Designing a minibinder for a VapC family toxin

The target is a type II toxin-antitoxin system VapC family toxin from a Gammaproteobacteria bacterium.

Target sequence: MNFWDASALVQLYLRESRVEALESILESDPNCAIWWGTHVEYASAISRREREGDLGPDQSADLFRRFDKLVLQGFHEIAPTHRLRSTARRLLRVHSLKAADALQLAAAIQVADNEPSQIGFVCLDARLNEAARREGFPILVNR

Starting binder: SEREELERLKEETKRKYFRLLFRLSRIYQENPGLTDPKTQKEIKEIIEEMDEALEEMKKLKEKLQ

Computed backbone of the complex, before any changes:
């Protein structure tokens, strides 16, 4: 099982850049963990594509519906909890991260359950990758 | 074991669903709005395969519980 940050998941789904590396990781292990807020970040990305004219309204609605079904049946989604929030606040004191990135990393730490070496971290953001590396995660997308 | 085979089959079904979803997303972004009949047929076939894979994924989850 690998943890997928929103940056990597959205990129894979919208196929902008570095898709081959992300596809290879997914083919190697299709068991994905995601932060609860990643669903909203995906929705934001689809809505932006629709506003820009890259997707029609019916196409956007269908992609939302397909992603909802995938999350329900195929992903391990980490729910927002008081413990996760406390972890994210600790991470903000130790790492130079945005609030959203601290929540992603806190969710990855929760999935890892004190064994971060066992969960690959899939992310396209260099700053978040460095923080995850310092927390003991294998970084699967290197640049 | 039977459990290991069910997990492997669930993983393959997930891979199939992901491939179909990425194909569908690409076709939509390359064809915003109305599409020709050949593209509509391809979309319909992808959606049918996705629905089948999702149902299989659901059944495999139930067997693994």
């Amino acid at each position: 099982m690998n943890f997928w940050d929103a940056s990597a998941l959205v990129q894979l789904y919208l196929r902008e850049s570095r898709v081959e590396a992300l596809e290879s990781i997914l083919e190697s292990d299709p068991n994905c963990a995601i932060w609860w807020g990643t669903h909203v970040e995906y929705a934001s990305a689809i809505s932006r594509r629709e506003r820009e004219g890259d997707l029609g309204p019916d196409q956007s609605a269908d992609l939302f519906r397909r992603f909802d079904k995938l999350v329900l049946q195929g992903f391990h989604e980490i729910a927002p909890t008081h413990r996760l929030r406390s972890t994210a606040r600790r991470l903000l004191r130790v790492h130079s991260l945005k609030a959203a990135d601290a929540l992603q990393l806190a969710a990855a730490i929760q999935v890892a359950d004190n064994e971060p070496s066992q969960i690959g971290f899939v992310c396209l953001d260099a700053r978040l990758n460095e923080a995850a590396r310092r927390e003991g995660f294998p970084i699967l997308v290197n640049r | 074991s039977e459990r290991e085979e069910l997990e492997r089959l669930k993983e393959e079904t997930k891979r199939k669903y992901f491939r179909l979803l990425f194909r569908l997303s690409r076709i939509y972004q390359e064809n915003p709005g109305l599409t020709d009949p050949k593209t509509q047929k391809e979309i319909k076939e992808i959606i049918e395969e996705m629905d089948e894979a999702l149902e299989e994924m659901k059944k495999l989850k139930e067997k693994l519980q």

Every structure and binding verdict here comes from computation rather than measurement.

1. Problem: What happens to binding when the binder carries R19K+G33R? Solution: Predicted binding stays about level. Lysine keeps the positive charge at position 19 in the first helix, and with it the salt bridge to target E27. In the loop, G33 only brushes target Q59, and arginine finds no lasting partner. The starting binder remains the best design so far.

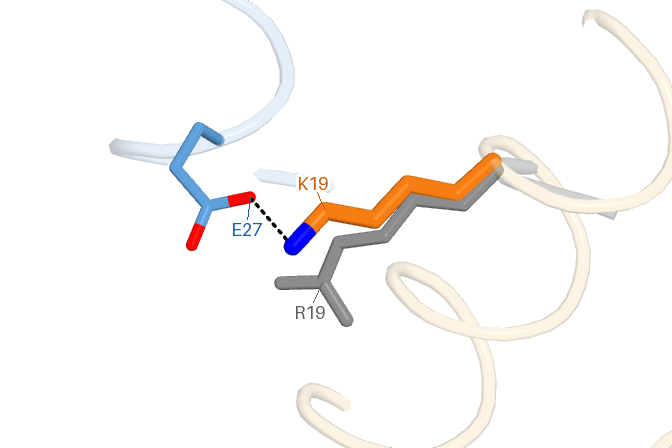
R19K beside target E27, with the old side chain gray, the new one orange and target residues blue. In every panel, a dashed line is a polar contact in that particular model; only those that persist from model to model count as bonds in the text.

2. Problem: Should K14W+Y17V+G33L be considered a gain-of-binding mutant? Solution: No, it is predicted to lose a great deal of binding. W14 lies against target P30, L70, G74 and F75, but gives up lysine's hydrogen bonds to N31 and the G74 backbone. V17 hardly reaches target L70 and loses tyrosine's bond to the R66 backbone, while L33 makes no stable contact. Either first-helix mutation could be responsible.

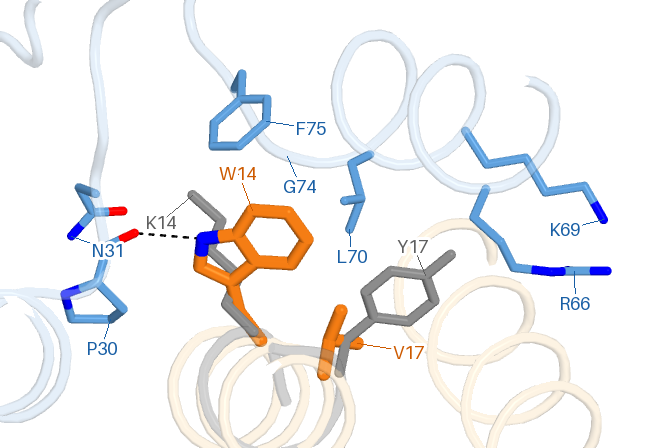
K14W and Y17V near target P30, N31, R66, L70 and G74.

3. Problem: Is Q29K+A53V+L60Y likely to gain or lose affinity for the target? Solution: Likely neither; predicted affinity holds. Position 29, at the end of the first helix, trades packing on target L55 for packing on target R15. Positions 53 and 60 in the second helix stay out of contact, which probably explains their tolerance. None of these mutations is kept.

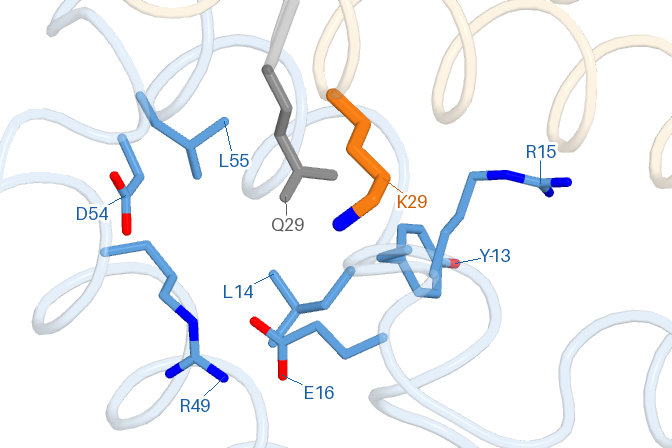
Q29K near target R15 and L55.

4. Problem: What's the likely effect of R15W+F18Q+L21V? Solution: A predicted loss in binding. W15 still covers target E27 and P30, but drops arginine's hydrogen bond to the E27 backbone, and the nearby salt bridge from binder R19 disappears. F18 rests on target L26, P30, L70 and F75, a nonpolar patch that polar glutamine covers less fully. V21 keeps target Y13 but leaves R66. The three effects cannot be separated.

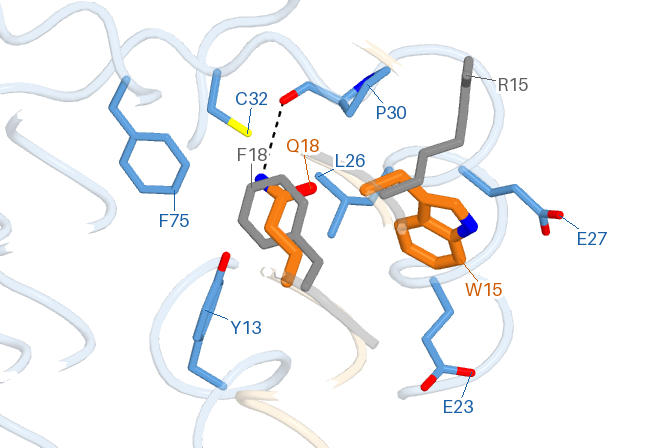
F18Q and R15W near target L26, E27, P30 and F75.

5. Problem: What does F22K+Y28R+Q29K do to the strength of the complex? Solution: It weakens the modelled complex greatly, and the binder shifts position. K22 trades packing on target L12, Y13 and L26 for a salt bridge with E23. R28 pairs with target D62 but loses tyrosine's packing on Q59, D62 and L63, and K29 has no steady partner. New charge pairs apparently fail to make up for the disruption.

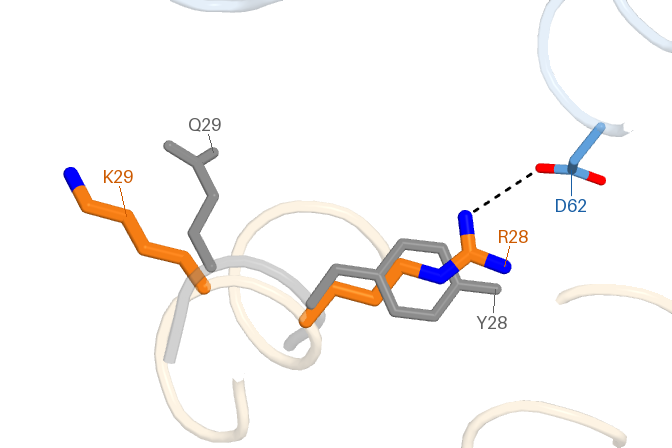
Y28R and Q29K with target D62, the old binder laid onto the new pose.

6. Problem: Could you give me your verdict on S25W+G33N: a help, a hindrance, or neither? Solution: A hindrance to predicted binding. Serine at 25 hydrogen-bonds to the backbone of target Y13, whereas tryptophan packs on Y13 and L63. Binder L21, F22 and I47 each lose a contact, suggesting that the large ring crowds the interface. N33 has no stable contact.

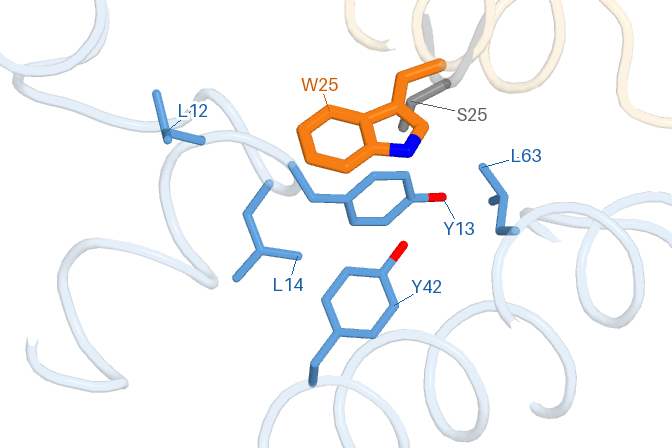
S25W near target Y13 and L63.

7. Problem: What happens to binding when the binder carries Y17D+F18L? Solution: Predicted binding deteriorates sharply. Short, charged D17 scarcely meets target L70 and loses the bond to the R66 backbone. L18 keeps target L26 and L70 but releases P30 and F75, and binder K58 and K61 also lose their contacts. This nonpolar surface seems to need the reach of one or both aromatic rings.

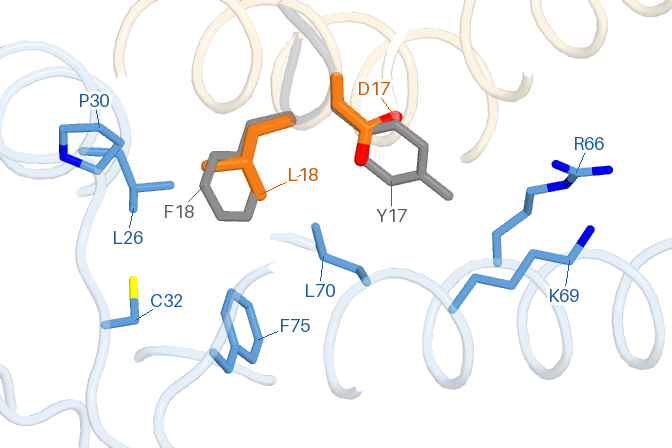
Y17D and F18L near target L26, P30, L70 and F75.

8. Problem: Should R19Q+I47V+D51F be considered a gain-of-binding mutant? Solution: No, predicted binding falls steeply, and the binder cannot be placed reliably enough to describe new contacts. The mutations remove the charges behind two salt bridges, R19 to target E27 and D51 to target R66, and shorten a side chain that packs on R66. Losing charge pairs on both helices is a plausible cause.

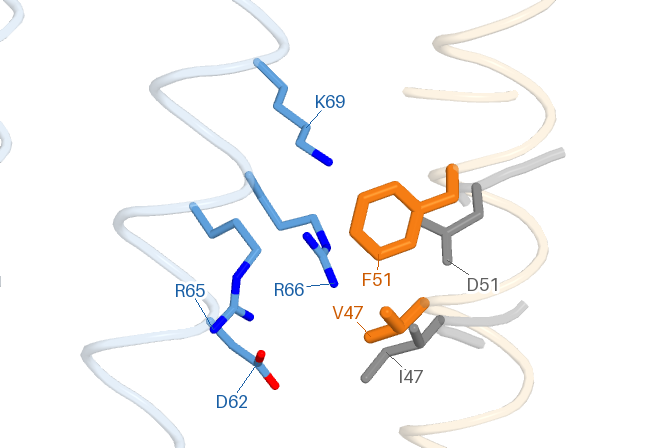
I47V and D51F near target D62, R66 and K69.

9. Problem: Is L24M+M50Q+K61A likely to gain or lose affinity? Solution: It is predicted to lose affinity. M24 settles against target R66, which leucine only grazes, and Q50 adds a hydrogen bond to the same arginine. However, A61 cannot make lysine's bond to the backbone of target L72, and binder L21, F22 and K58 each shed a contact. These losses may outweigh the additions.

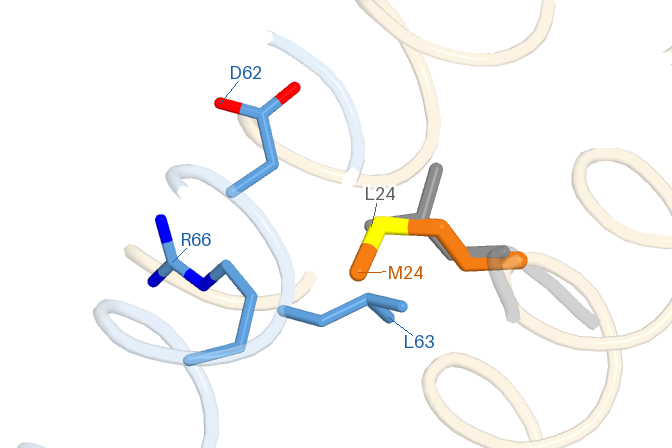
L24M near target D62, L63 and R66.

10. Problem: What's the likely effect of L54V+K61N? Solution: No real change in predicted binding. The smaller V54 keeps target K69 but leaves Q73. N61 replaces the bond to the target L72 backbone with bonds to the backbone and side chain of Q73. This end of the second helix appears to accept a different polar partner. The best design so far is unchanged.

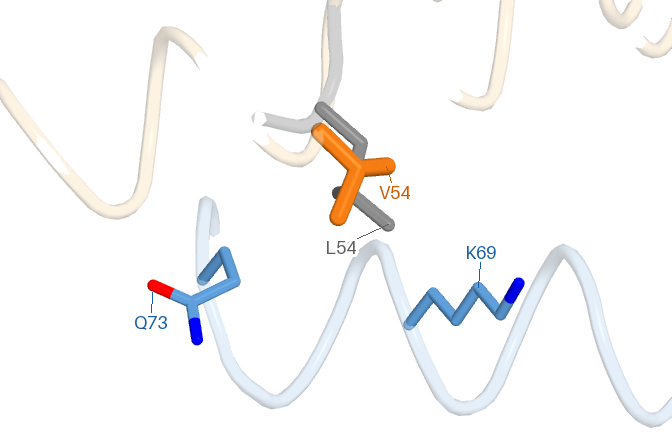
L54V near target K69 and Q73.

11. Problem: What does F22A+M50Y do to the strength of the complex? Solution: It weakens the modelled complex considerably. A22 gives up packing on target L12, Y13 and L26 and offers no polar group in exchange. Y50 packs on target R66 and bonds to its backbone, while binder Y17 and L21 lose their hold on that residue. Crowding by tyrosine may matter as much as the lost phenylalanine.

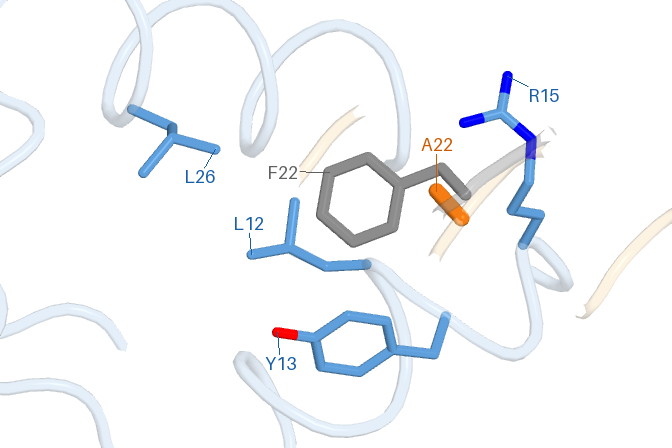
F22A near target L12, Y13, R15 and L26.

12. Problem: Is L21V+I47F+M57L a help, a hindrance, or neither? Solution: A help to predicted binding. V21 packs on target L12 and Y13 instead of Y13 and R66, and F47 spreads across target D62 as well as R66. L57 just brushes target Q73. Binder S25 now nestles against target L12, Y13 and R15, although Y17, F18 and F22 each lose a contact. The first helix may sit better, but no single mutation can be credited. All three carry forward in the new best design so far.

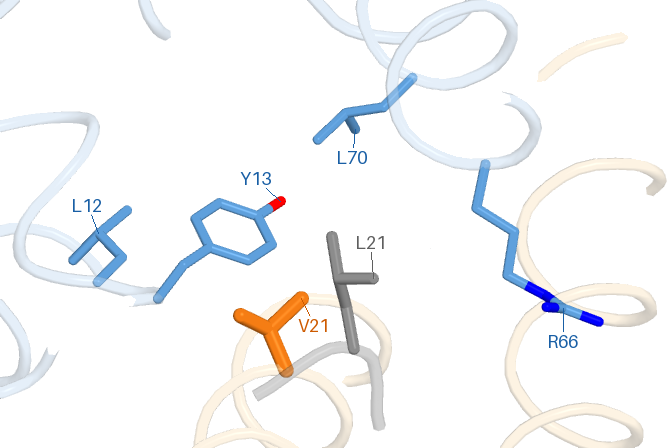
L21V near target L12, Y13 and R66.

13. Problem: What happens to binding when the binder carries R15F+F22R+S25Y? Solution: Predicted binding deteriorates badly, and the binder moves. F15 cannot make arginine's hydrogen bonds to the backbone of target E27 and S28. R22 pairs with target E23, and Y25 reaches target L14, R49 and L63, but binder E11, F18 and R19 lose contacts. As in mutant 6, a bulky ring at 25 may be hard to accommodate.

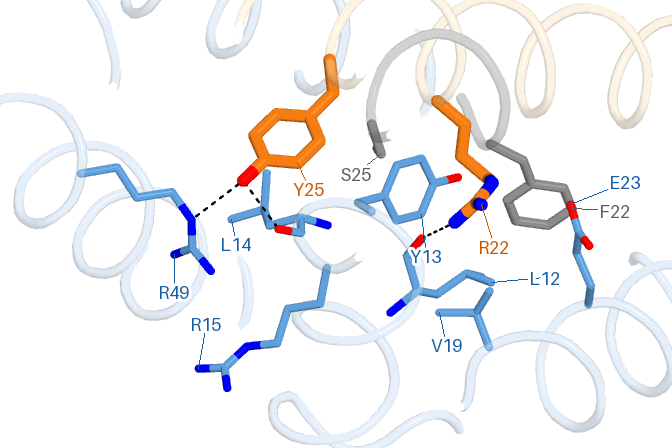
S25Y and F22R near target L12, L14, E23 and R49.

14. Problem: Should F22S+L34V be considered a gain-of-binding mutant? Solution: Yes, it is predicted to gain binding. S22 replaces packing on target L12, E23 and L26 with a hydrogen bond to E23, and binder S25 gains one to target R15. In the loop, V34 only skims target Q59, where leucine has no steady contact. A small hydroxyl may suit this partly charged spot, supplying a bond that alanine cannot without the length of lysine or arginine, though serine is not tested alone. Both mutations join the best design so far.

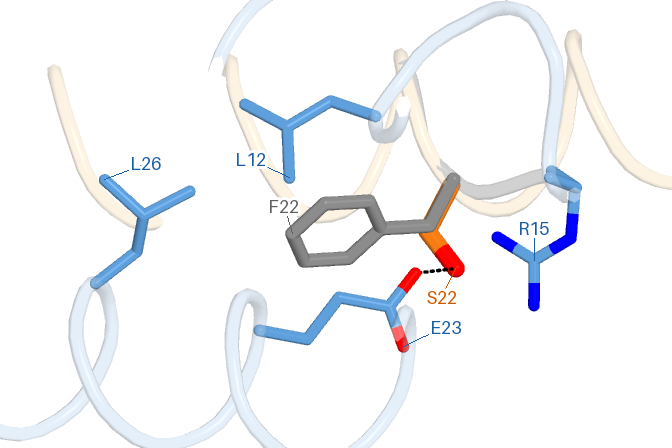
F22S near target L12, R15, E23 and L26.

15. Problem: Is E7K+K44R+E62Q likely to gain or lose affinity? Solution: Likely neither; predicted affinity is about the same. None of these binder positions holds a contact with the target before or after, so even a charge reversal seems to matter little. The mutations are not kept.

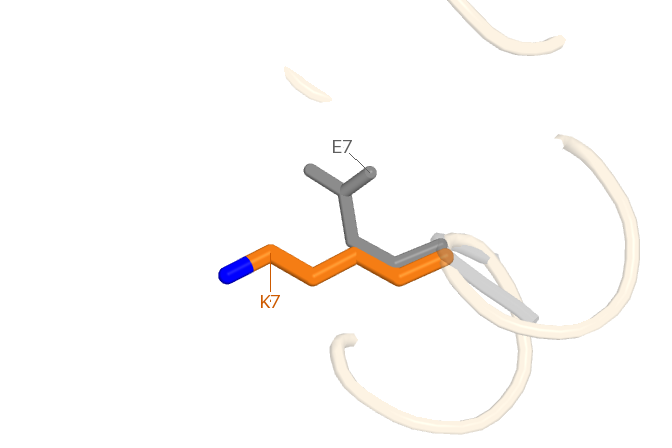
E7K, with no target residue close enough to be drawn.

16. Problem: What's the likely effect of F47V+M50Q+L57M? Solution: Little change in predicted binding. V47 keeps target R66 but leaves D62, Q50 adds a hydrogen bond to R66, and M57 packs on target L70. These may offset one another, so phenylalanine at 47 looks dispensable in this setting. The best design so far stands.

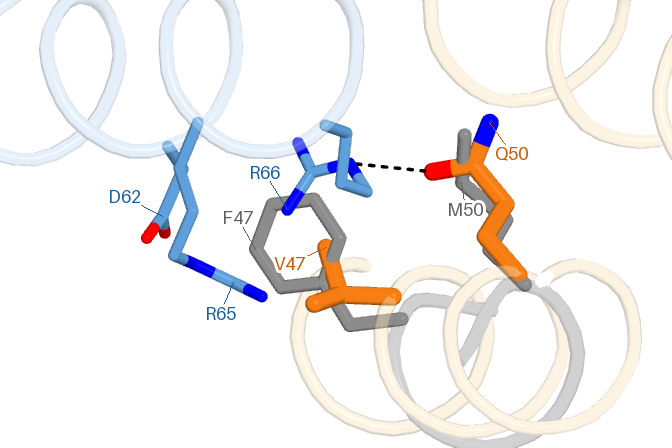
F47V and M50Q near target D62, R65 and R66.

17. Problem: What does E7K+R26I do to the strength of the complex? Solution: Nothing notable in the prediction. I26 still packs on target R15 and removes a positive charge beside it, which might be expected to help. However, the hydrogen bond to that arginine also passes from binder S25 to S22, and no net benefit appears. K7 stays out of contact.

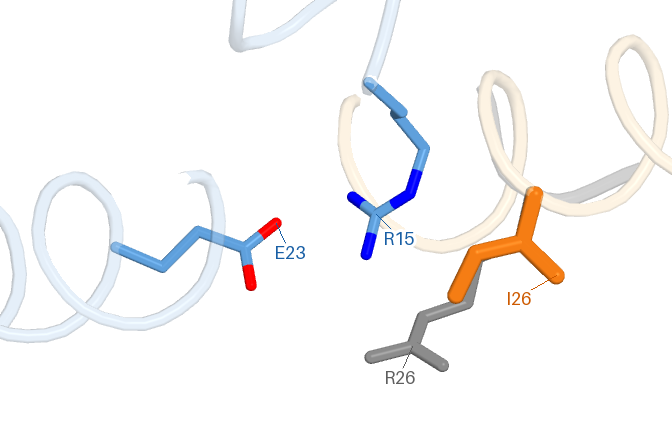
R26I near target R15 and E23.

18. Problem: What is your verdict on R26I+E62Q: help, hindrance, or neither? Solution: Neither, as far as predicted binding goes. I26 again rests on target R15, binder S25 again loses its bond there, and Q62 makes no steady contact. The neighboring like charges probably cost little, and R26 stays in the best design so far.

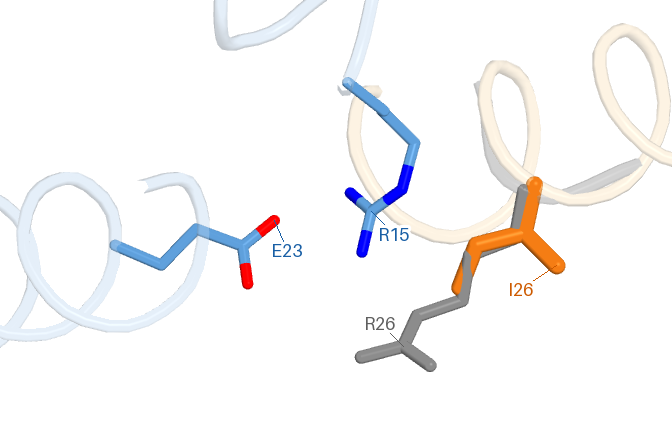
R26I beside target R15 and E23.

19. Problem: What happens to binding when the binder carries Y28M+F47Q+L57N? Solution: Predicted binding drops steeply. M28 touches target Q59 and D62 but loses tyrosine's packing on L55 and L63. Q47 bonds to target D62 and stays on R66, while N57 hardly meets target Q73. Binder K14 also releases target G74. With mutant 5, this suggests that the ring at 28 matters, although polar residues at 47 and 57 could also disturb the binder's own packing.

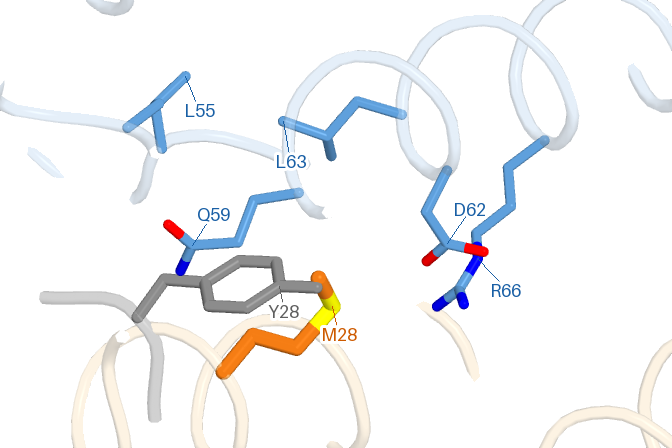
Y28M near target L55, Q59, D62 and L63.

The best design overall is mutant 14, which carries L21V+F22S+L34V+I47F+M57L and is predicted to bind far better than the start.

Final binder: SEREELERLKEETKRKYFRLVSRLSRIYQENPGVTDPKTQKEIKEIFEEMDEALEELKKLKEKLQ

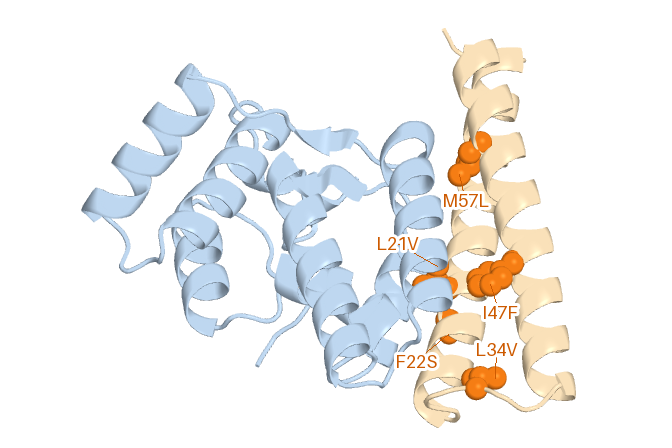
The final complex, with the target pale blue, the binder pale orange and side chains that differ from the start as orange spheres.

What does this target want from a binder? Since every mutant combines mutations, the preferences are inferred. Along the first helix, the predictions favor aromatic rings on nonpolar patches: Y17 on target L70, F18 on target L26, P30, C32 and F75, and Y28 on target L55 and L63. They favor small residues between these, with V21 on target L12 and Y13, S22 bonded to target E23, and S25 close against target L12, Y13 and R15. Binder E11, K14 and R15 supply hydrogen bonds to target N31 and nearby backbone, and position 19 suits a positive charge facing target E27.

On the second helix, the predictions favor surrounding target R66 with a nonpolar residue at 47, methionine or glutamine at 50, and aspartate at 51, while 61 suits a hydrogen-bond donor near target L72 and Q73. They disfavor bulky rings at 14, 15 or 25, long positive side chains at 22, replacing the aromatics at 17, 18 or 28, and removing both salt bridges together. Changes away from the interface bring little predicted benefit.